A tryptophan on a helix rich in nonpolar residues marks the site studied here, on a DUF2071 domain-containing protein from Natrialbaceae. The binder is a nanobody of 126 residues. All structures and effects on binding come from computation, not experiment.

Target sequence: MVWRDGAFLHWPVDPDRLRPHVPDRFDLETFEDRAWLSIVPFVLARAGVRDTPSAMRVTRPELNLRTYVRYRDVSGLYFFSIDIDGPWLAFLARRGLDVPCFDARQHVDGIDGQVAFSSERDDASGAPARFDAEYRPIAPPTRAQPDSLTHWLAERRRVLVPRGDRTLVAEIAHEPWSLAPAEVTIRENDLFDAADVPTPAGDPLAHYCERLEIAGSIPRFL

Starting nanobody: QVQLQESGGGLVAAGGSLRLSCAASGNIDTVMIYGWYRQAPGKERELVASIFYNGFTLYADSVKGRFTISRDNAKNTVYLAMASLKPEDTAVYYCAAAEIFWYGAAIDLLLEFDYWGQGTQVTVSS

Computed backbone of the complex, before any changes:
């Protein structure tokens, strides 16, 4: 799979305000005494898939709201919501797999070196949510330094999902992110309110990545 | 490696009942979805029923209310109980299993059933 045309939008938040919204089993991770909320709009493209009926969709936008947690000694991502353009896939993910996945009408355009990403949730099982932003790189991409905030936010290799009294982990394999500083204009963003999490103040720390190949994994229980 | 073996097919009169079984073996801990498919001669293979790891079930409209998918975790066996059978239900029935892949939190879960049984014939006579 190819992750492309995406942005990482990060806001610091008071960990005491975010803690009640994260499952008790997880430790909320912090960087220099701040917790972080991230919104990640991107496009997921299938590579090498041919001639299967279920693979009719080659390219799909995705919009994530996430925070950073630890379960026992395993660090990972916890998703508050995942919006995709696919009513059946969203329904099955939510009902059968307990993933907070919602159907949304999503449009992604690339014009004059700028990405325009819009998402309007159209799923009665979740609170309404709109996200409308434009973003572009403003400098060449670089690899984040190992002890930096950017590295701590971006170089995450696991997703953690609660499943009743058990926890599911999925590993994500990729080369290190090559991230460019980004300029972002957010015209609408209801994602924090829709997930009932604290709305952060101020402008996000923003990065852009044009393309990265990602290998998924088969999830397992911890 | 997941192996699936169907049983329970056969000839049955219209209005009758059958129960198909699918025994799963191998590295099955990673299987999140089991499904029953069927294929009539000259037709595309179609999903009949599926069961998710958490017990959620789905049915094709053509079989809803007549067929029931279930799972016995102790025996690693998935069942398809078929009632009120019609001649239109005549087909080869296949058990299938899917593992779930995560791609940067993206979910592409139901596009790839990777494991299939050999199939069992069900024939419903008039």
């Amino acid at each position: 799979m190819v992750w492309r045309d995406g942005a990482f939008l990060h806001w610091p938040v008071d960990p005491d305000r975010l803690r009640p919204h994260v499952p008790d089993r997880f430790d909320l991770e912090t960087f220099e005494d701040r917790a972080w909320l991230s919104i990640v709009p991107f496009v997921l493209a299938r590579a090498g898939v041919r001639d299967t009926p279920s693979a009719m969709r080659v390219t799909r936008p995705e919009l994530n709201l996430r925070t950073y947690v630890r379960y026992r000694d395993v660090s990972g991502l916890y998703f508050f919501s995942i919006d995709i353009d696919g009513p059946w896939l969203a329904f099955l993910a939510r009902r059968g797999l307990d993933v907070p996945c919602f159907d949304a009408r999503q449009h992604v355009d690339g014009i004059d070196g700028q990405v325009a990403f819009s998402s309007e949730r159209d799923d009665a099982s979740g609170a309404p949510a709109r996200f409308d932003a434009e973003y572009r790189p403003i400098a060449p991409p670089t690899r984040a330094q190992p002890d930096s905030l950017t590295h701590w936010l971006a170089e995450r290799r696991r997703v953690l999902v609660p499943r009743g009294d058990r926890t599911l982990v999925a590993e994500i394999a990729h080369e290190p992110w090559s991230l460019a500083p980004a300029e972002v204009t957010i015209r609408e963003n209801d994602l924090f309110d829709a997930a009932d999490v604290p709305t952060p103040a101020g402008d996000p720390l923003a990065h852009y990545c044009e393309r990265l190949e990602i290998a998924g994994s088969i999830p397992r229980f911890l | 490696q997941v192996q699936l073996q169907e049983s329970g097919g056969g000839l049955v009169a219209a209005g009758g009942s059958l129960r198909l079984s699918c025994a799963a073996s191998g590295n099955i801990d990673t299987v999140m979805i089991y499904g029953w498919y069927r294929q009539a001669p000259g037709k595309e293979r179609e999903l009949v029923a599926s069961i998710f790891y958490n017990g959620f079930t789905l049915y094709a409209d053509s079989v809803k209310g007549r067929f029931t998918i279930s799972r016995d975790n102790a025996k690693n066996t998935v069942y398809l109980a078929m009632a009120s059978l019609k001649p239109e239900d005549t087909a080869v029935y296949y058990c299938a299993a899917a593992e779930i892949f995560w791609y940067g939190a993206a979910i592409d879960l139901l596009l790839e059933f990777d494991y299939w049984g050999q199939g069992t014939q069900v024939t419903v006579s008039s």

Numbering is sequential along each chain and follows no antibody scheme. At the start, the binder's CDR2 lies along the target helix bearing W88, F91, L92 and R95, while CDR3 reaches neighboring strands and the loop around S217. Every substitution is made in the binder, on the running best.

After Y53D+A105I in round 1, the binder is predicted to hold the target more tightly than the starting design does. In CDR2, Y53 packs against target L97 and R163 and hydrogen-bonds to D98 and R163, whereas D53 forms salt bridges with R163 and R166. In CDR3, A105 only grazes the target, whereas I105 packs against target I172, W177 and I214 and makes a backbone hydrogen bond to N64. Charge pairing and fuller nonpolar packing may both contribute. The pair is carried forward.

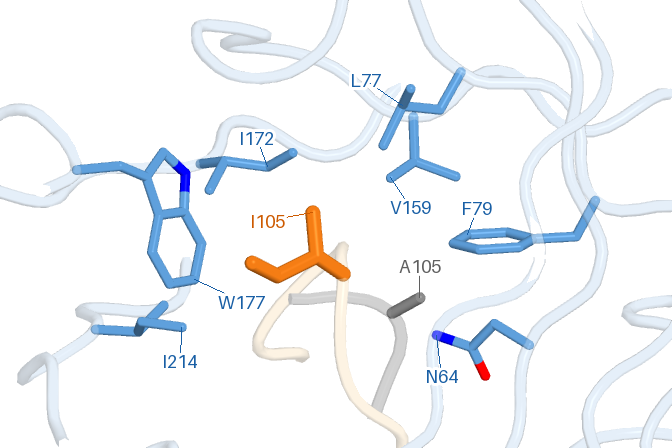
A105I near target N64, I172, W177 and I214, with the old side chain gray, the new one orange and target residues blue. Each close-up shows one of several predicted models, with close polar atoms joined by dashes; the text goes by what most predictions agree on, which may be fewer bonds.

For round 2, calculations indicate that F56S strongly disfavors complex formation. The CDR2 phenylalanine rests on target F91 and R95, but serine scarcely reaches R95 and loses F91. A small polar group probably cannot replace the broad face of a ring against this helix.

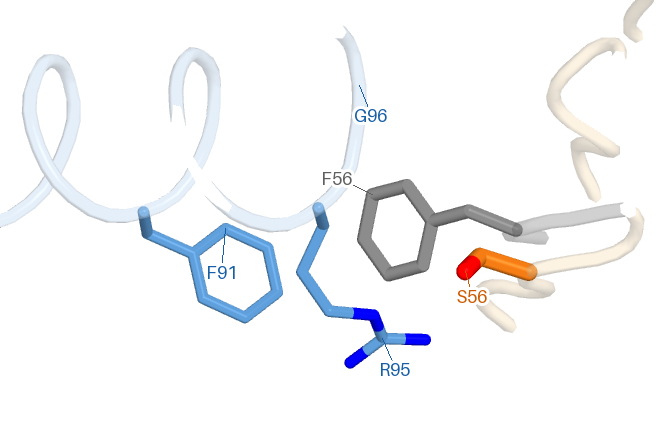
F56S beside target F91, R95 and G96.

Round 3 concerns I100G+A106K, both in CDR3: predicted binding worsens. I100 packs against target L97, while glycine only brushes I218 and P219. A106 lies against target F42 and L44, while lysine finds no stable partner. The pose shifts, and binder T30, F52 and E99 lose packing. Either a more flexible loop or a long, charged side chain at a nonpolar spot could be responsible.

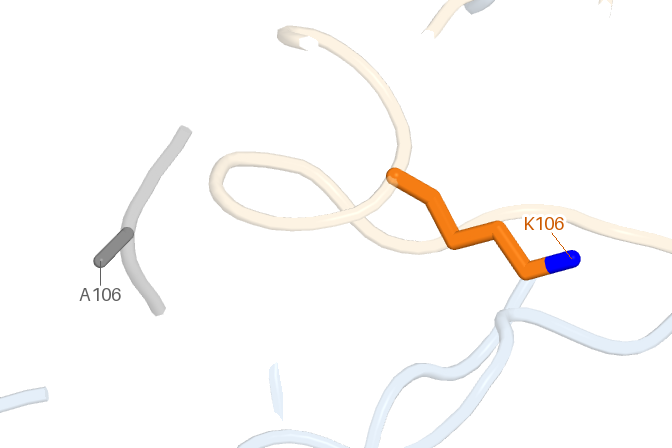
A106K, with the old binder laid onto the new pose and no target residue close enough to draw.

With F56I+F101Y in round 4, the modelled binder holds on far more loosely than the running best. I56 keeps target R95 but, like serine, loses F91. In CDR3, the ring at 101 moves from target G216 and S217 to S217 and I218. Loss of the F91 contact is a plausible cause, though this round cannot separate the substitutions.

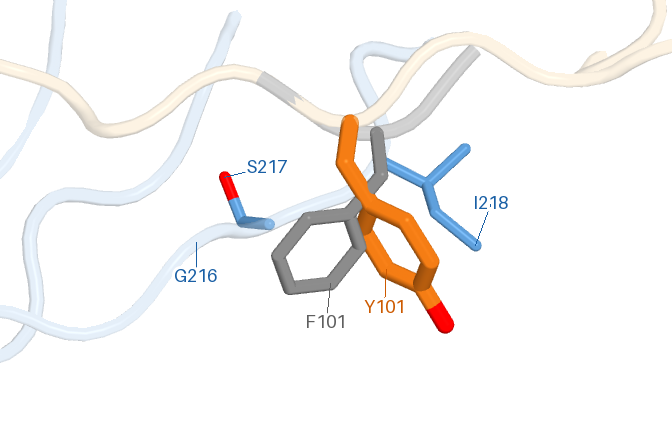
F101Y beside target G216, S217 and I218.

In round 5, F56Y is calculated to disfavor the complex. Tyrosine packs against target F91 and R95 just as phenylalanine does, so the contacts do not explain the decline. The added hydroxyl may be costly to bury without a partner. Phenylalanine stays, with tyrosine the least damaging replacement tried.

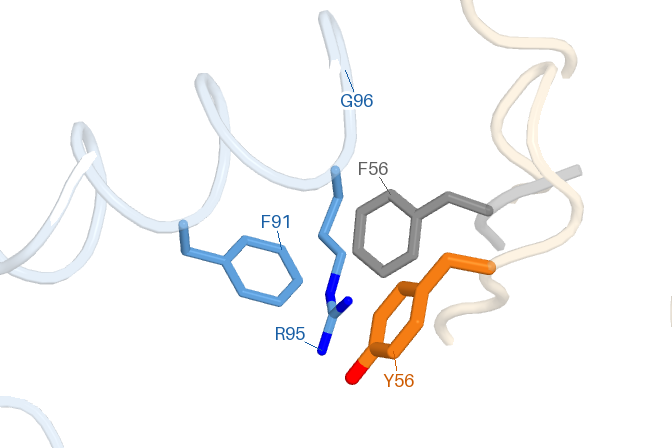
F56Y beside target F91, R95 and G96.

Round 6 takes up I107M+D108E in CDR3, and predicted binding improves. M107 retains the isoleucine's packing against target I82, I84, L89 and A93, and trades packing on E62 and C101 for V99. Its backbone now hydrogen-bonds to R60 as well as E62. D108 merely packs against target M1, whereas the longer E108 forms a salt bridge with R60. Methionine's flexibility and glutamate's reach could each help, and both enter the running best.

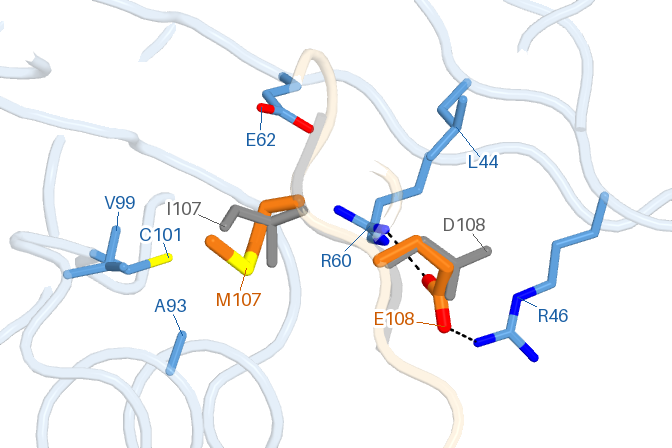
I107M+D108E among target R46, R60, E62, A93, V99 and C101.

After F52W in round 7, the binder is expected to grip the target more tightly than the running best does. Both CDR2 rings pack against target L92 and G96, and binder I100 and L109 actually lose contacts with target L97 and L92, respectively. No new partner accounts for the gain, although the larger indole may cover the helix more fully. W52 is carried forward.

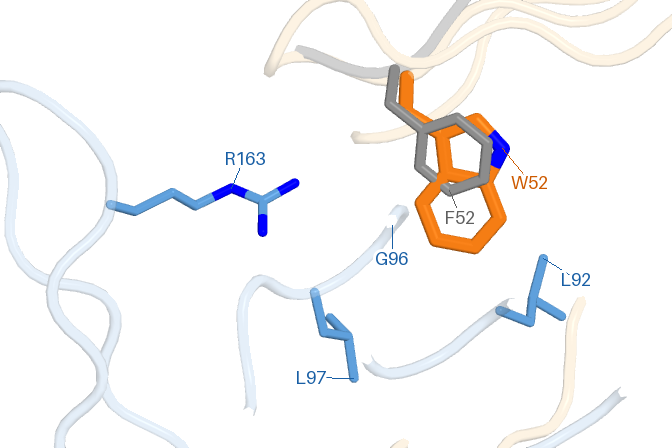
F52W near target L92, G96, L97 and R163.

The calculations for round 8 find F101Y+L109I roughly neutral toward complex formation. Y101 keeps the phenylalanine's contacts with target G216 and S217. In CDR3, I109 keeps target L89 but loses the leucine's contact with L97, and binder W52 parts from target L92. These losses carry no evident net cost, and the running best stands.

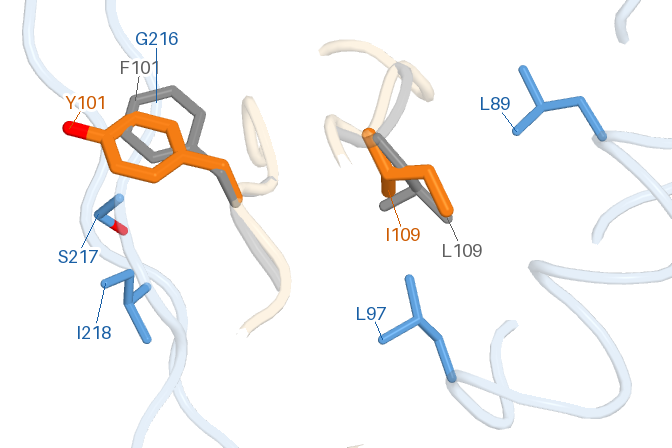
F101Y+L109I with target L89, L97, G216, S217 and I218.

Round 9 examines F101Y+E112Q: predicted binding holds. Y101 packs against target S217 but no longer G216. Neither glutamate nor glutamine at CDR3 position 112 touches the target consistently, which probably explains why removing the charge matters little. The pair is not adopted.

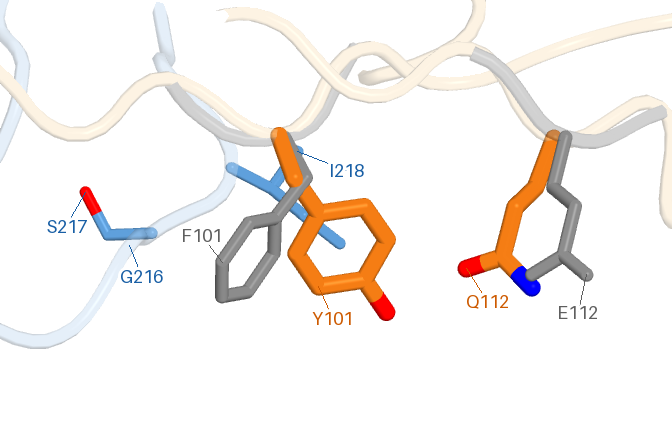
F101Y+E112Q, with target G216, S217 and I218.

Carrying G55D+F101Y in round 10, the binder is predicted to hold on about as tightly as the running best. CDR2 position 55 has no lasting target contact as glycine or aspartate, and the ring at 101 exchanges target G216 for I218 while keeping S217. Neither substitution is kept.

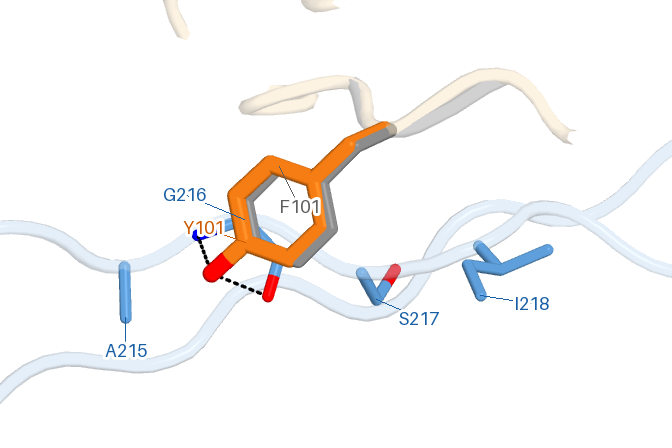
F101Y beside target A215, G216, S217 and I218.

In round 11, F101Y+L110A is computed to be about neutral for the complex. Y101 keeps the packing on target G216 and S217 and adds a hydrogen bond to the G216 backbone. CDR3 residue L110 touches target L92 in the starting design but has no regular contact by this stage, and alanine has none either. Its bulk appears dispensable, though the running best is unchanged.

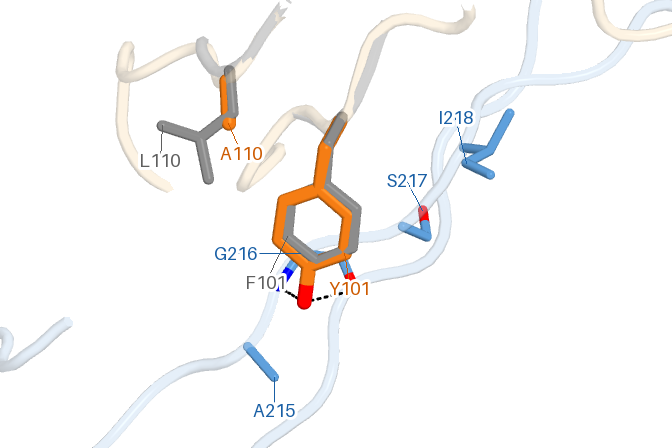
F101Y+L110A, with target A215, G216, S217 and I218.

Round 12 addresses F101Y alone, and modelled binding holds. The packing on target G216 and S217 persists, and the hydrogen bond to G216 reappears, perhaps only repaying the hydroxyl's lost contact with water. F101 stays. This neutrality points to F56I as the likely cause of the loss in round 4, albeit on an earlier background.

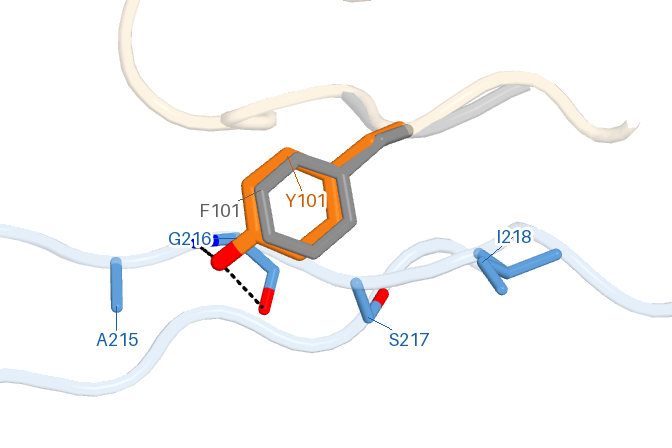
F101Y against target A215, G216, S217 and I218.

After A106N in round 13, the predicted hold on the target is far looser than that of the running best. Alanine packs against target F42 and L44, asparagine against L44 only. Nearby, binder M107 loses its backbone hydrogen bond to target R60, and binder F101 and Y103 lose packing. Together with the lysine variant, this suggests a snug, nonpolar spot that suits larger polar side chains poorly.

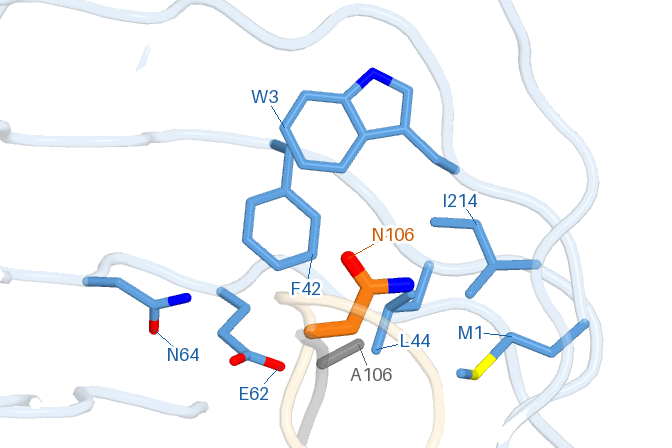
A106N among target F42, L44, E62 and N64.

For round 14, calculations indicate that G55D+L109I is essentially neutral toward complex formation. D55 again stays clear of the target, and I109 again keeps target L89 while giving up L97. Binder I105 loses its hydrogen bond to target N64 and the packing of binder M107 rearranges, without a clear penalty. The running best is retained.

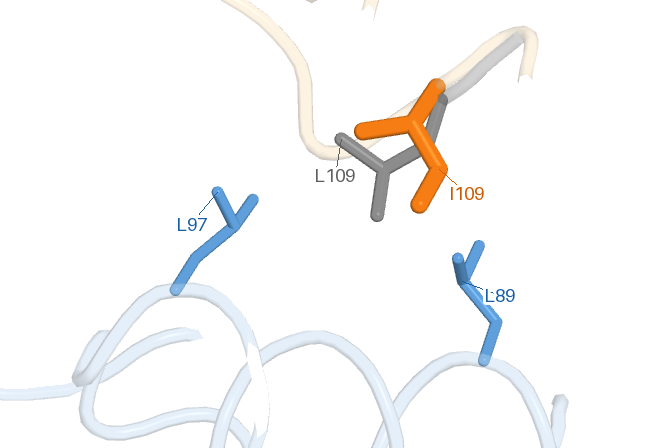
L109I beside target L89 and L97.

Round 15 concerns Y103W+L109P in CDR3: predicted binding worsens sharply. Y103 packs against target M1, I214, A215 and G216, but tryptophan keeps only M1 and G216. Proline preserves the leucine's contacts with target L89 and L97, while binder I105 and M107 lose target I214 and I84, respectively. The bulkier ring or proline's constrained backbone may distort the loop, and the two effects cannot be separated.

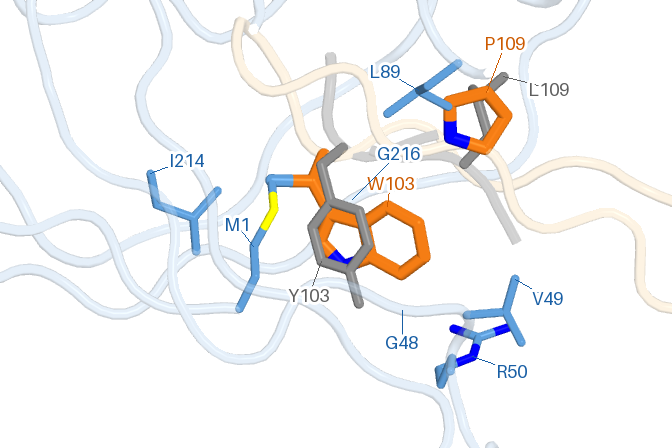
Y103W+L109P with target M1, L89, I214 and G216.

With G55D alone in round 16, the binder is expected to hold on about as tightly as the running best. Neither residue engages the target steadily, so the added charge apparently has nothing to pair with. G55 stays.

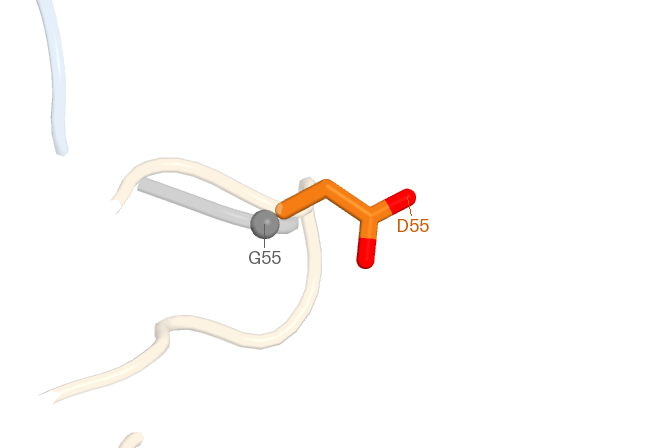
G55D, with no target residue close enough to draw.

In round 17, N54Y is calculated to disfavor the complex strongly. In CDR2, N54 hydrogen-bonds to target D98 and the R95 backbone and packs against R163. Tyrosine gives up those bonds for others to R166 and the R163 backbone, and packs against R163 and G164. Binder M32 and W102 also lose contacts with target L168 and L97, respectively. The compact amide seems to tie CDR2 to the end of the helix in a way the ring cannot.

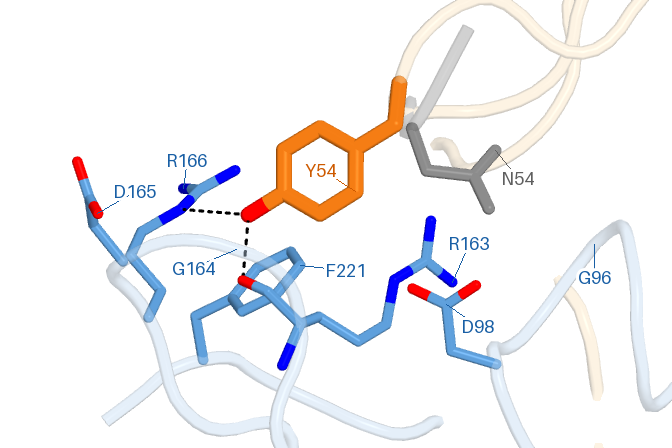
N54Y near target D98, R163, G164 and R166.

The best design overall is that of round 7, carrying F52W+Y53D+A105I+I107M+D108E. It is predicted to bind far better than the starting nanobody, and its interface is modelled with confidence.

Final nanobody: QVQLQESGGGLVAAGGSLRLSCAASGNIDTVMIYGWYRQAPGKERELVASIWDNGFTLYADSVKGRFTISRDNAKNTVYLAMASLKPEDTAVYYCAAAEIFWYGIAMELLLEFDYWGQGTQVTVSS

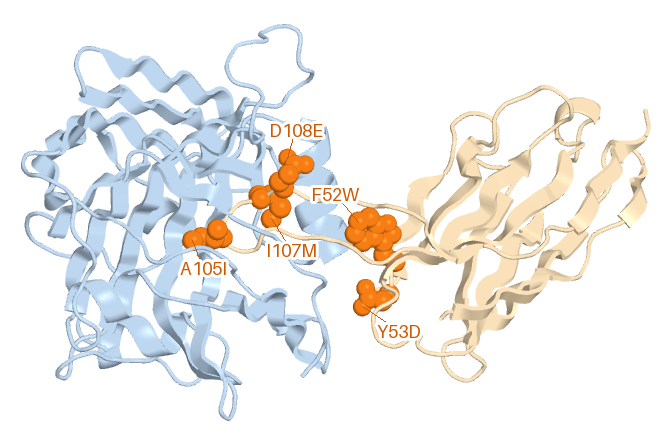
The final complex, with the target pale blue, the binder pale orange and side chains that differ from the start as orange spheres.

Against this target, the predictions favor a CDR2 that covers the helix with rings: tryptophan at 52 against target L92 and G96, and phenylalanine at 56 against F91 and R95. Between them, they favor aspartate at 53 for target R163 and R166, and asparagine at 54 for D98 and the R95 backbone.

In CDR3, the favored design places nonpolar side chains at 105, against target I172, W177 and I214, and at 107, against I82, I84, L89, A93 and V99. A small alanine sits between them, and glutamate at 108 reaches target R60. The gains at 53 and 105, and at 107 and 108, are established only as pairs. Binder W102, never varied, packs into a nonpolar patch that includes target V99, V159 and V161 and pairs backbones with S217.

The predictions tolerate tyrosine at binder position 101, isoleucine at 109 and the changes tried at 55, 110 and 112, without rewarding them. They argue against replacing F56, placing a bulky ring at 54 or a larger polar residue at 106, and against the combinations I100G+A106K and Y103W+L109P.